# Designing a nanobody against an Hsp20/alpha crystallin family protein

Target, an Hsp20/alpha crystallin family protein from Acidimicrobiia: MSTSNEDVTRATAATEAEMAPQPVPINVYEASEALVVVAPLPAVTAADVQVEVHAGPPATLRFWAHVRSSGNRQYLVHEWEYGGYERQFELPDGFGGAVEATLNNGQLVVRVLRGEPVDATVTPS

Starting nanobody (the binder), numbered sequentially along its chain: QVQLVESGGGLVQAGDSLRLSCAASGRTESPYALGWFRQAPGKERERVASIYTITGDTDYADSVKGRFTISRDNAKRTLYLQMNTLKPEDTAVYYCAAVISRYLTYWGQGTQVTVSS

Co-folded model of the target and the binder:
């Protein structure tokens, strides 16, 4: 192929990155009545965050947040961006019947309750 | 699966206005952001305008600020681009996009806008 797929893919990815949120790390564990998902979401308020369960299949949990970042800075070290955060996670069987979320001190905690998955959207308390 | 279909493109003269529409159909994931992009022959696809769904914040490319306006109608699942004071440099295929995550963006097939001098 005269034009490499890597070249086309890189150009497309750069275009999409102009608007795209950054993925955030998560920790996930099972509690007795819920799957608990914990994520760092720095510099946002609860009103800036959306949490969704999608029934699927497969059932998924998705959350994202957006705040407008100010100006361009010339960073000496630049390892992460303010502004957009996102993560999606496939739910284990048996979870998705409801969803609850809290945001405290930059930590999002999502509880995905047991039950048949249903589409749901919440804003953290 | 989400399908995006653009409409409203065409051939116009410099100084004219056009309104592009992008209709969404199919299963809907709530997008993080919606946007219009354009690609002229031999050039990279560039962002023209975007709107972030939680905050309603908008951003525009410098080349279109003051002339183009992005808006949406959630009830109709439709994204709009109002393009005023069109210039020959605006000639391109215009694409709408729904950004779900870093790794998932849905694109329309594009609509041609041609601005003659």
């Amino acid at each position: 192929m005269s034009t490499s797929n890597e070249d086309v893919t890189r150009a497309t990815a750069a275009t999409e990155a102009e608007m795209a949120p950054q993925p955030v790390p998560i920790n996930v564990y099972e509690a007795s009545e819920a799957l608990v998902v914990v994520a760092p979401l720095p510099a946002v308020t609860a009103a800036d965050v959306q949490v969704e369960v999608h029934a699927g299949p497969p059932a998924t949990l998705r959350f994202w947040a957006h705040v407008r970042s100010s100006g361009n800075r010339q960073y000496l070290v630049h390892e992460w961006e303010y502004g957009g955060y996102e993560r999606q996670f496939e739910l284990p069987d048996g979870f998705g019947g409801a969803v609850e979320a809290t945001l405290n001190n930059g930590q999002l905690v999502v509880r995905v309750l047991r039950g048949e998955p249903v589409d749901a959207t919440v804003t953290p308390s | 699966q989400v399908q995006l279909v653009e409409s409203g493109g065409g051939l116009v003269q410099a100084g004219d206005s056009l309104r592009l529409s992008c209709a969404a159909s199919g299963r809907t994931e709530s997008p993080y952001a919606l946007g219009w992009f354009r690609q002229a022959p031999g050039k990279e696809r560039e962002r023209v305008a975007s709107i972030y769904t939680i905050t309603g914040d908008t951003d525009y490319a410098d080349s279109v600020k003051g002339r183009f306006t992005i808006s949406r109608d959630n009830a109709k699942r439709t994204l709009y681009l109002q393009m005023n004071t069109l210039k020959p440099e605006d000639t391109a295929v215009y694409y709408c996009a729904a950004v779900i995550s870093r790794y998932l963006t849905y694109w329309g097939q594009g609509t041609q806008v041609t601005v003659s001098s």

All structures and changes in binding described here were computed, not measured.

## Design 1: S30W/T58Q

Binder Ser30, in CDR1, hydrogen-bonded to target Glu52 and Arg62 and lay against Trp64. Thr58, in CDR2, bonded through its backbone to target Arg68. Predicted binding was reduced, and the starting nanobody remained the running best. The variant could not be placed reliably on the target. Tryptophan may have been too large for the serine's site, although Gln58 could also have contributed.

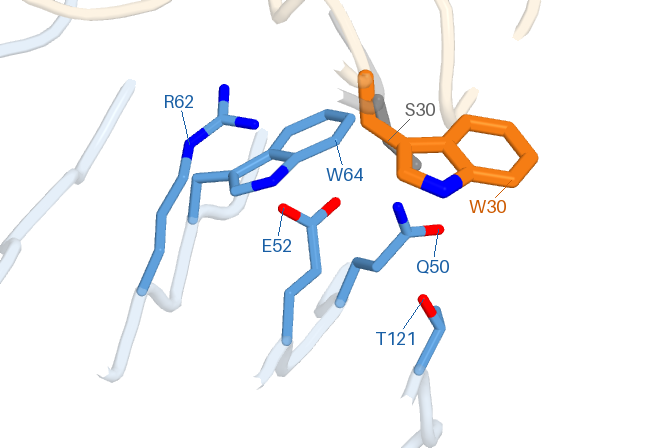
S30W near target Glu52, Arg62 and Trp64, with the old side chain gray, the new one orange and target residues blue. Only one of the repeated predictions is pictured each time, with dashes for its possible hydrogen bonds; the text follows the consensus of the predictions, so the two can differ.

## Design 2: I54M

Binder Ile54, in CDR2, rested against target Asp48, Val49, Gln50 and Trp64. The modelled interaction became much stronger, making this the running best. Met54 touched target Asp48, Trp64 and His66, and binder Tyr52 reached target Val67, though Tyr32 lost hold of target His66. Methionine is unbranched and flexible, which probably let it fit this surface better than isoleucine.

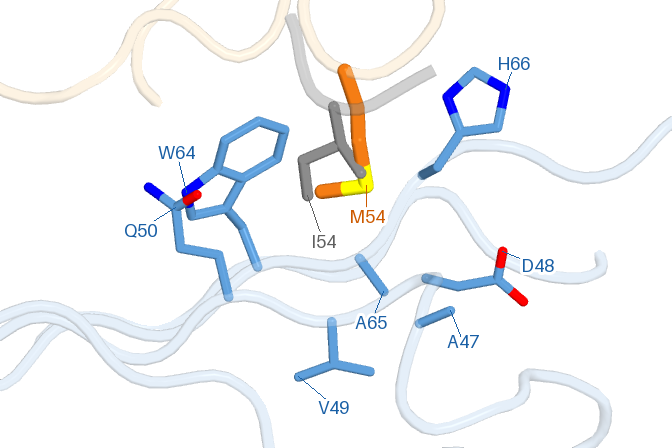
I54M among target Asp48, Gln50, Trp64 and His66.

## Design 3: Y32P/Y52S

Binder Tyr32, in CDR1, covered target Ala20, Pro21, Trp64 and Gly84, while Tyr52, in CDR2, met target His66 and Val67. Predicted binding was greatly reduced, and no dependable complex emerged. Removing both rings probably took away much of the contact surface, and proline may also have distorted CDR1.

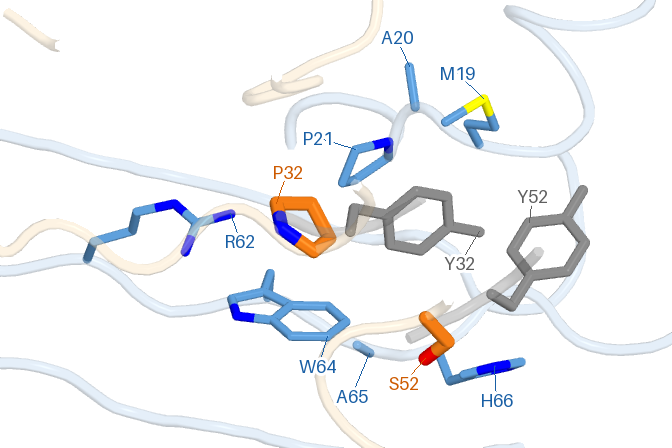
Y32P/Y52S beside target Pro21, Trp64 and His66.

## Design 4: R102Y/Y106R

In the binder's CDR3, Arg102 leaned on target Pro23, and Tyr106 had no consistent partner. The modelled interaction weakened. Tyr102 kept the Pro23 contact and made a backbone hydrogen bond to target Arg10, and Arg106 formed a salt bridge with target Glu6. Binder Tyr52 lost target Val67. These contacts do not readily explain the decline, but they show that an added salt bridge need not improve a design.

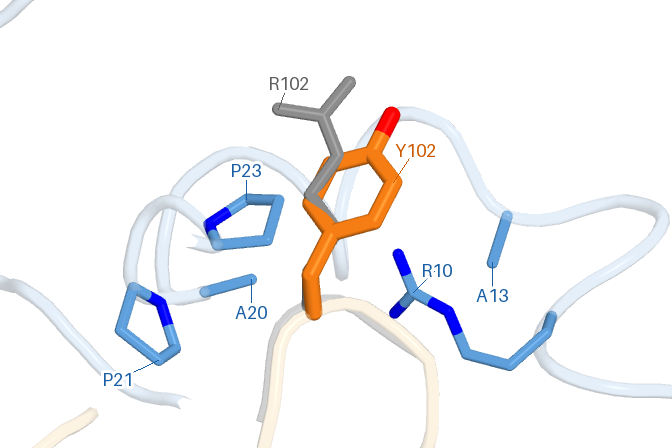
R102Y near target Arg10 and Pro23.

## Design 5: E29W/S101Q/R102F

Binder Glu29, in CDR1, lay against target His54 and Arg62; Ser101 touched target Glu86, and Arg102 touched target Pro23. Predicted binding fell sharply, and the nanobody's position became uncertain. Crowding by Trp29 or Gln101 was plausible, but the three changes could not be separated.

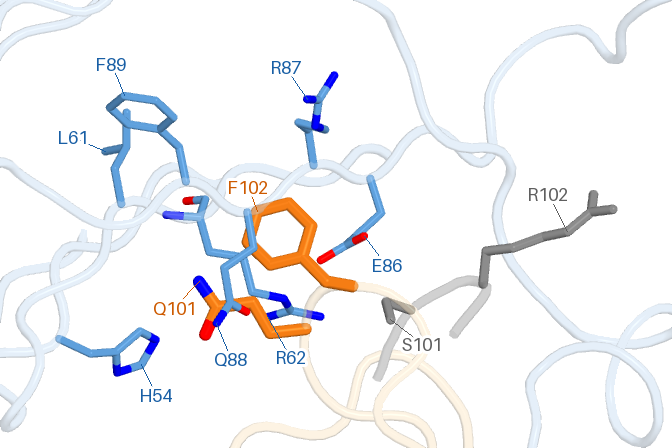
S101Q/R102F, laid onto the earlier design's pose, with target Arg62, Glu86 and Gln88.

## Design 6: E29I/G35I/S101V

Isoleucine replaced both binder Glu29, beside target His54 and Arg62, and Gly35, which grazed target Met19. Valine replaced Ser101, next to target Glu86. The modelled interaction was much weaker, with no trustworthy binding arrangement. Nonpolar groups may have suited the charged neighbours poorly, or isoleucine may have lacked room at the glycine site.

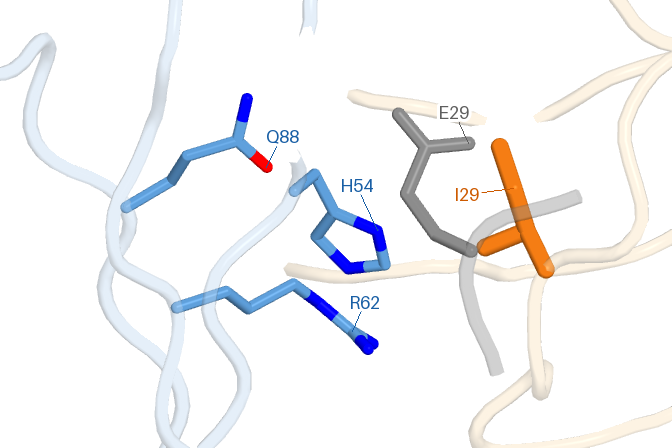
E29I, laid onto the earlier design's pose, beside target His54 and Arg62.

## Design 7: P31W/R102I/Y103F

Binder Pro31 brushed target Trp64, while Arg102 and, more lightly, Tyr103 met target Pro23. A large reduction in predicted binding followed, and the model did not settle on a complex. Exchanging a rigid proline for bulky tryptophan may have reshaped CDR1, though the CDR3 changes could equally have mattered.

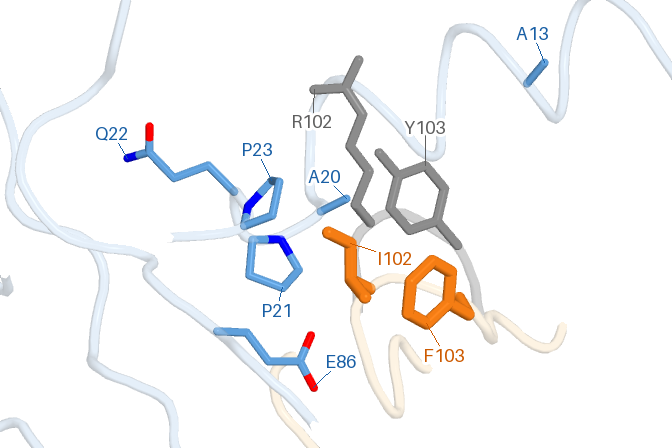
R102I/Y103F near target Pro21, Gln22 and Pro23.

## Design 8: E29G/M54I/R102G

Glycine replaced binder Glu29, at target His54 and Arg62, and Arg102, at target Pro23. Met54, against target Asp48, Trp64 and His66, reverted to isoleucine. The modelled interaction weakened greatly, and the placement was unreliable. The reversion undid the change that had helped in design 2, and the glycines probably added to the cost by removing contacts and loosening the loops.

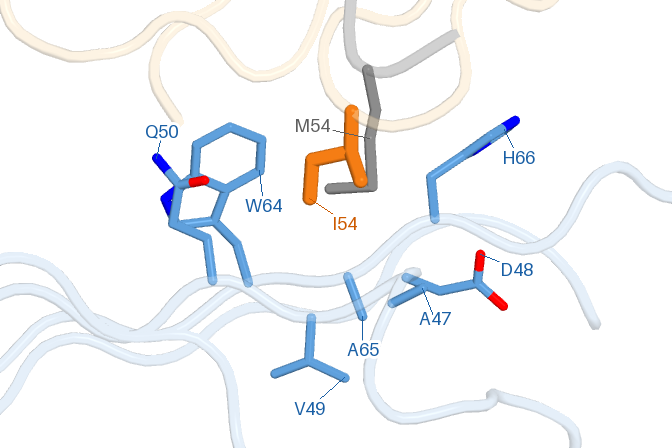
M54I among target Asp48, Trp64 and His66.

## Design 9: Y32R/S101L/R102S

Binder Tyr32 spanned target Ala20, Pro21, Trp64 and Gly84, while Ser101 and Arg102 met target Glu86 and Pro23, respectively. Predicted binding was far poorer, and no clear complex was obtained. A charged arginine may have been a poor substitute for a ring on this largely nonpolar patch, but its effect was not isolated.

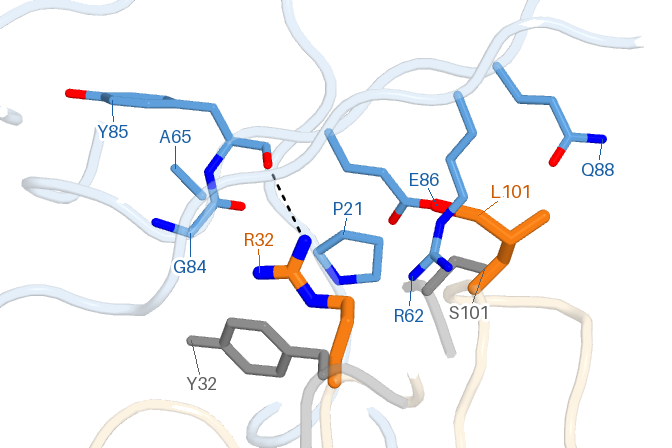
Y32R/S101L near target Pro21, Gly84 and Glu86.

## Design 10: G35L/M54H

Binder Gly35 had only glancing contact with target Met19, whereas Met54 lay against target Asp48, Trp64 and His66. The modelled interaction became much weaker, leaving the binding geometry in doubt. Histidine may have been too rigid and polar to replace methionine. Alternatively, as in design 6, position 35 may have had no space for a large side chain.

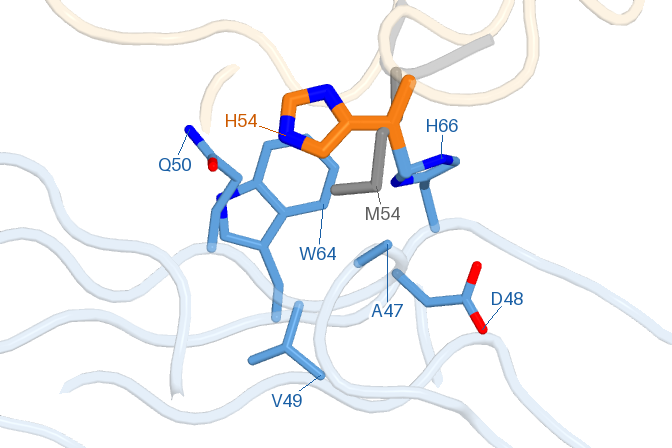
M54H beside target Asp48, Trp64 and His66.

## Design 11: R102Y/T105V

In CDR3, binder Arg102 touched target Pro23, and Thr105 touched target Glu16. Predicted binding was reduced. Tyr102 still met Pro23, but Val105 only skimmed target Thr9, Arg10 and Ala11, and binder Glu29 lost target Arg62. Valine lacks threonine's hydroxyl and may have been a poorer neighbour for glutamate. R102Y, shared with design 4, was another possible cause.

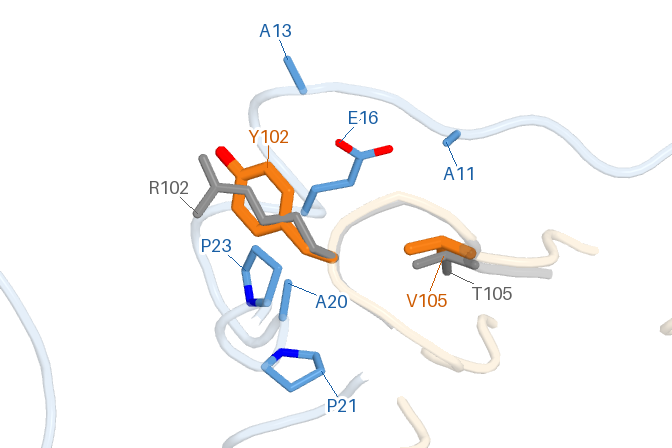
R102Y/T105V near target Ala11, Glu16 and Pro23.

## Design 12: Y52R/I100R

Binder Tyr52 contacted target His66 and Val67, and Ile100, in CDR3, hydrogen-bonded through its backbone to target Arg62. Predicted binding dropped steeply, and the model gave no credible placement. Arg100 may have been repelled by target Arg62, and the ring at position 52 was also gone.

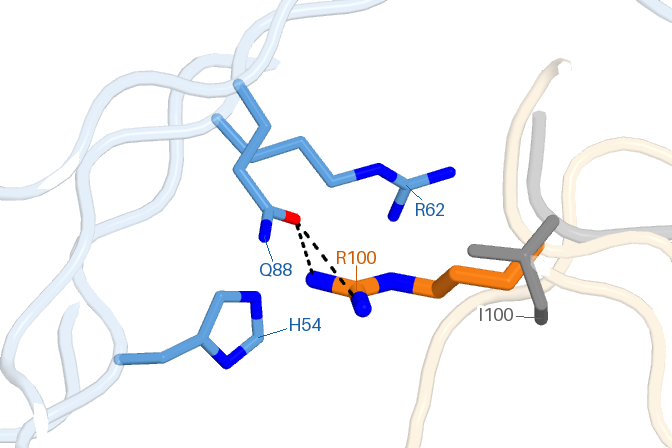
I100R near target His54, Arg62 and Gln88.

## Design 13: Y52I/I100T/Y106L

Binder Tyr52, at target His66 and Val67, and Ile100, at target Arg62, changed along with Tyr106, which had no regular contact. The modelled interaction was far weaker, and the complex was poorly defined. As in designs 3 and 12, position 52 had lost its ring, a suggestive pattern, although other changes accompanied it each time.

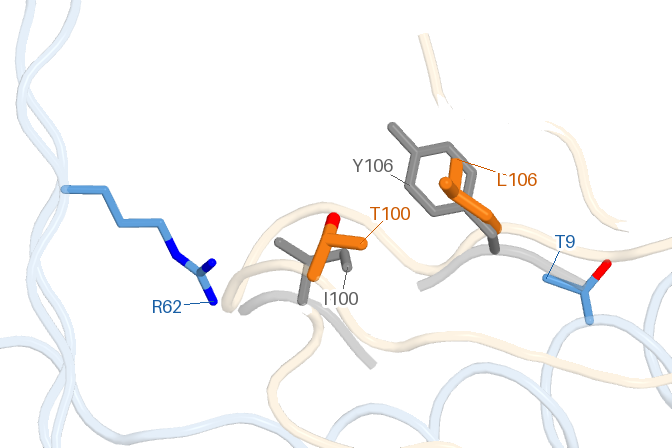
I100T/Y106L with target Thr9 and Arg62.

## Design 14: L34M/Y52F/T55H

Binder Leu34 grazed target Met19, Tyr52 met target His66 and Val67, and Thr55 touched and hydrogen-bonded to target His66. Predicted binding improved, and these changes joined I54M in the running best.

Met34 still only grazed target Met19, but Phe52 contacted both Met19 and His66. His55 hydrogen-bonded to target Asp48 and the backbone of His66. Binder Tyr32 also reached Met19 and regained its bond to His66, while Met54 lost that neighbour. A nonpolar ring beside methionine and a hydrogen-bond donor beside aspartate were both plausible benefits, but neither was tested alone.

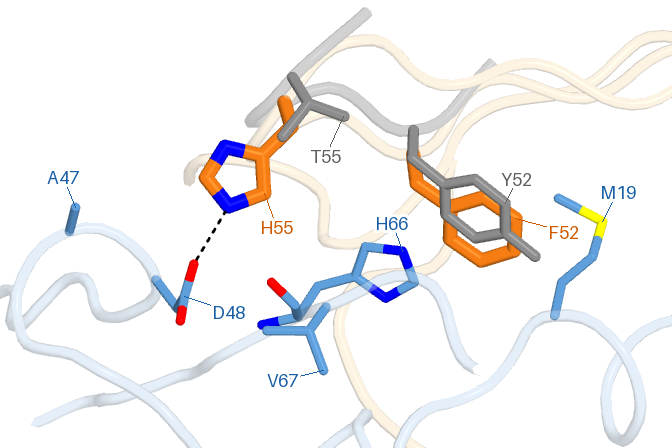
Y52F/T55H among target Met19, Asp48 and His66.

## Design 15: Y32I

Binder Tyr32 now contacted target Met19, Ala20, Pro21, Trp64 and Gly84 and hydrogen-bonded to His66. With isoleucine, the modelled interaction got weaker. Ile32 touched target Pro21, Trp64 and Glu86 but no longer reached Met19 or His66, and binder Arg47, Val99 and Ile100 also lost contacts. Hydrophobicity alone was apparently insufficient: the broad ring seemed to bridge target residues that a shorter side chain could not.

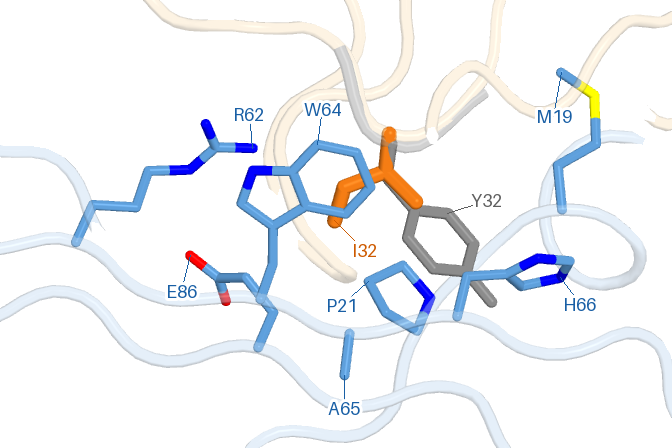
Y32I among target Met19, Pro21, Trp64 and His66.

## Design 16: F52N

Binder Phe52 lay against target Met19 and His66. This single change greatly reduced predicted binding. Asn52 retained only His66, and binder Tyr32 and His55 both lost their hydrogen bonds to that target residue. The ring probably covered Met19 and supported its own neighbours. This agreed with the earlier designs carrying serine, arginine or isoleucine here.

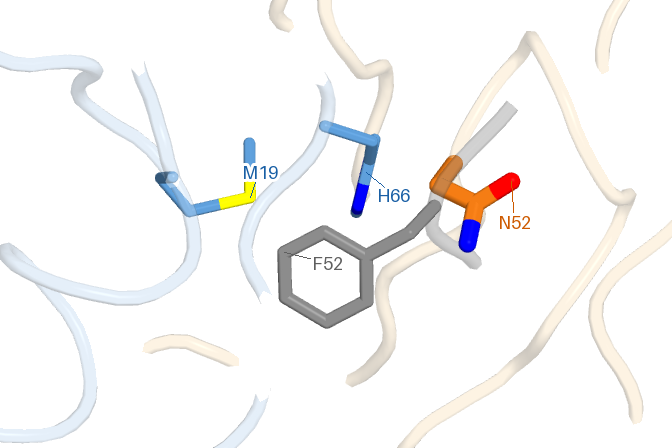
F52N beside target Met19 and His66.

## Design 17: T58I

Binder Thr58 hydrogen-bonded through its backbone to target Arg68. Predicted binding was essentially unchanged, so design 14 remained the running best. Ile58 kept the bond, as a main-chain interaction would allow. Binder Asp59 gained a salt bridge with target Arg68, while Tyr32 and Asp57 lost hydrogen bonds to target His66; these effects may have offset each other.

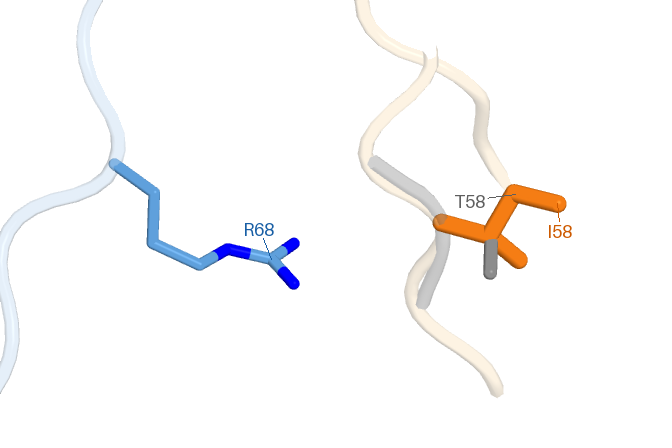
T58I beside target Arg68.

## Design 18: S30T/I100Y

Binder Ser30 hydrogen-bonded to target Gln50 and Glu52 and touched Trp64. Both it and Ile100 made backbone hydrogen bonds to target Arg62. The modelled interaction got stronger, and this became the running best.

Thr30 kept the Arg62 bond and Trp64 contact but lost Gln50 and Glu52. Tyr100 only brushed target Pro21, Arg62 and Glu86. Elsewhere, binder Arg45 reached target Ala11 and Met54 reached target Ala65, while binder Glu44 approached the like-charged target Asp7. These contacts did not clearly explain the gain, and neither change could be credited alone.

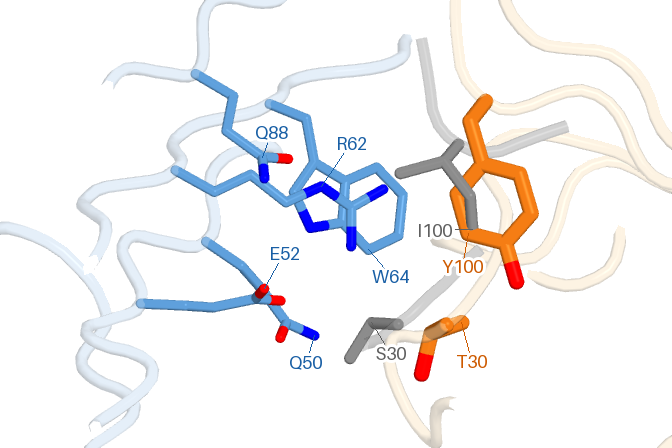
S30T/I100Y near target Gln50, Glu52, Arg62 and Trp64.

## What the predictions favor

Design 18 was the best overall, carrying S30T/L34M/Y52F/M54 in place of Ile54/T55H/I100Y. Its interface was modelled with confidence, and its predicted binding was much stronger than that of the starting nanobody.

Final sequence: QVQLVESGGGLVQAGDSLRLSCAASGRTETPYAMGWFRQAPGKERERVASIFTMHGDTDYADSVKGRFTISRDNAKRTLYLQMNTLKPEDTAVYYCAAVYSRYLTYWGQGTQVTVSS

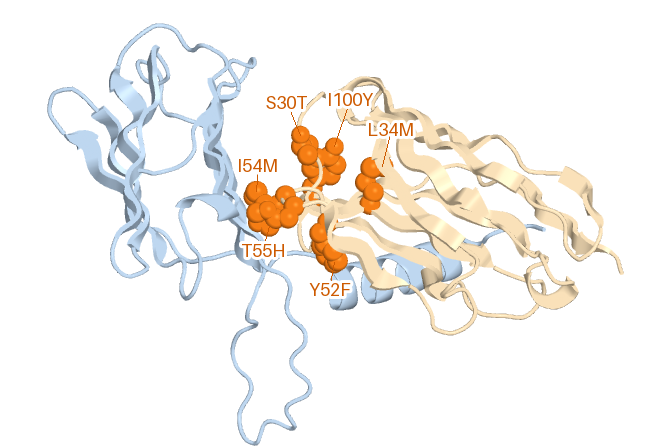
The final complex, with the target pale blue, the binder pale orange and side chains differing from the start as orange spheres.

The predictions favor a binder that covers target Met19, Pro21, Trp64 and His66. Single changes gave the clearest guidance: tyrosine at binder position 32, an aromatic ring at 52 and flexible methionine at 54. His55 beside target Asp48, a small hydroxyl-bearing residue at 30, Met34 and Tyr100 were favored only in combination. Position 58 tolerated isoleucine.

Around this centre, the final model paired binder Arg47 with target Glu18, Glu44 with target Arg10, and Thr105 with target Glu16, suggesting a need for complementary polar groups along the target's helical stretch.

The predictions argue most directly against losing the rings at binder positions 32 and 52. Large residues at 30, 31 or 35, arginine at 100, and replacements of Glu29, Ser101 or Arg102 also accompanied weaker predicted binding, but always alongside other changes, so they warrant caution rather than exclusion.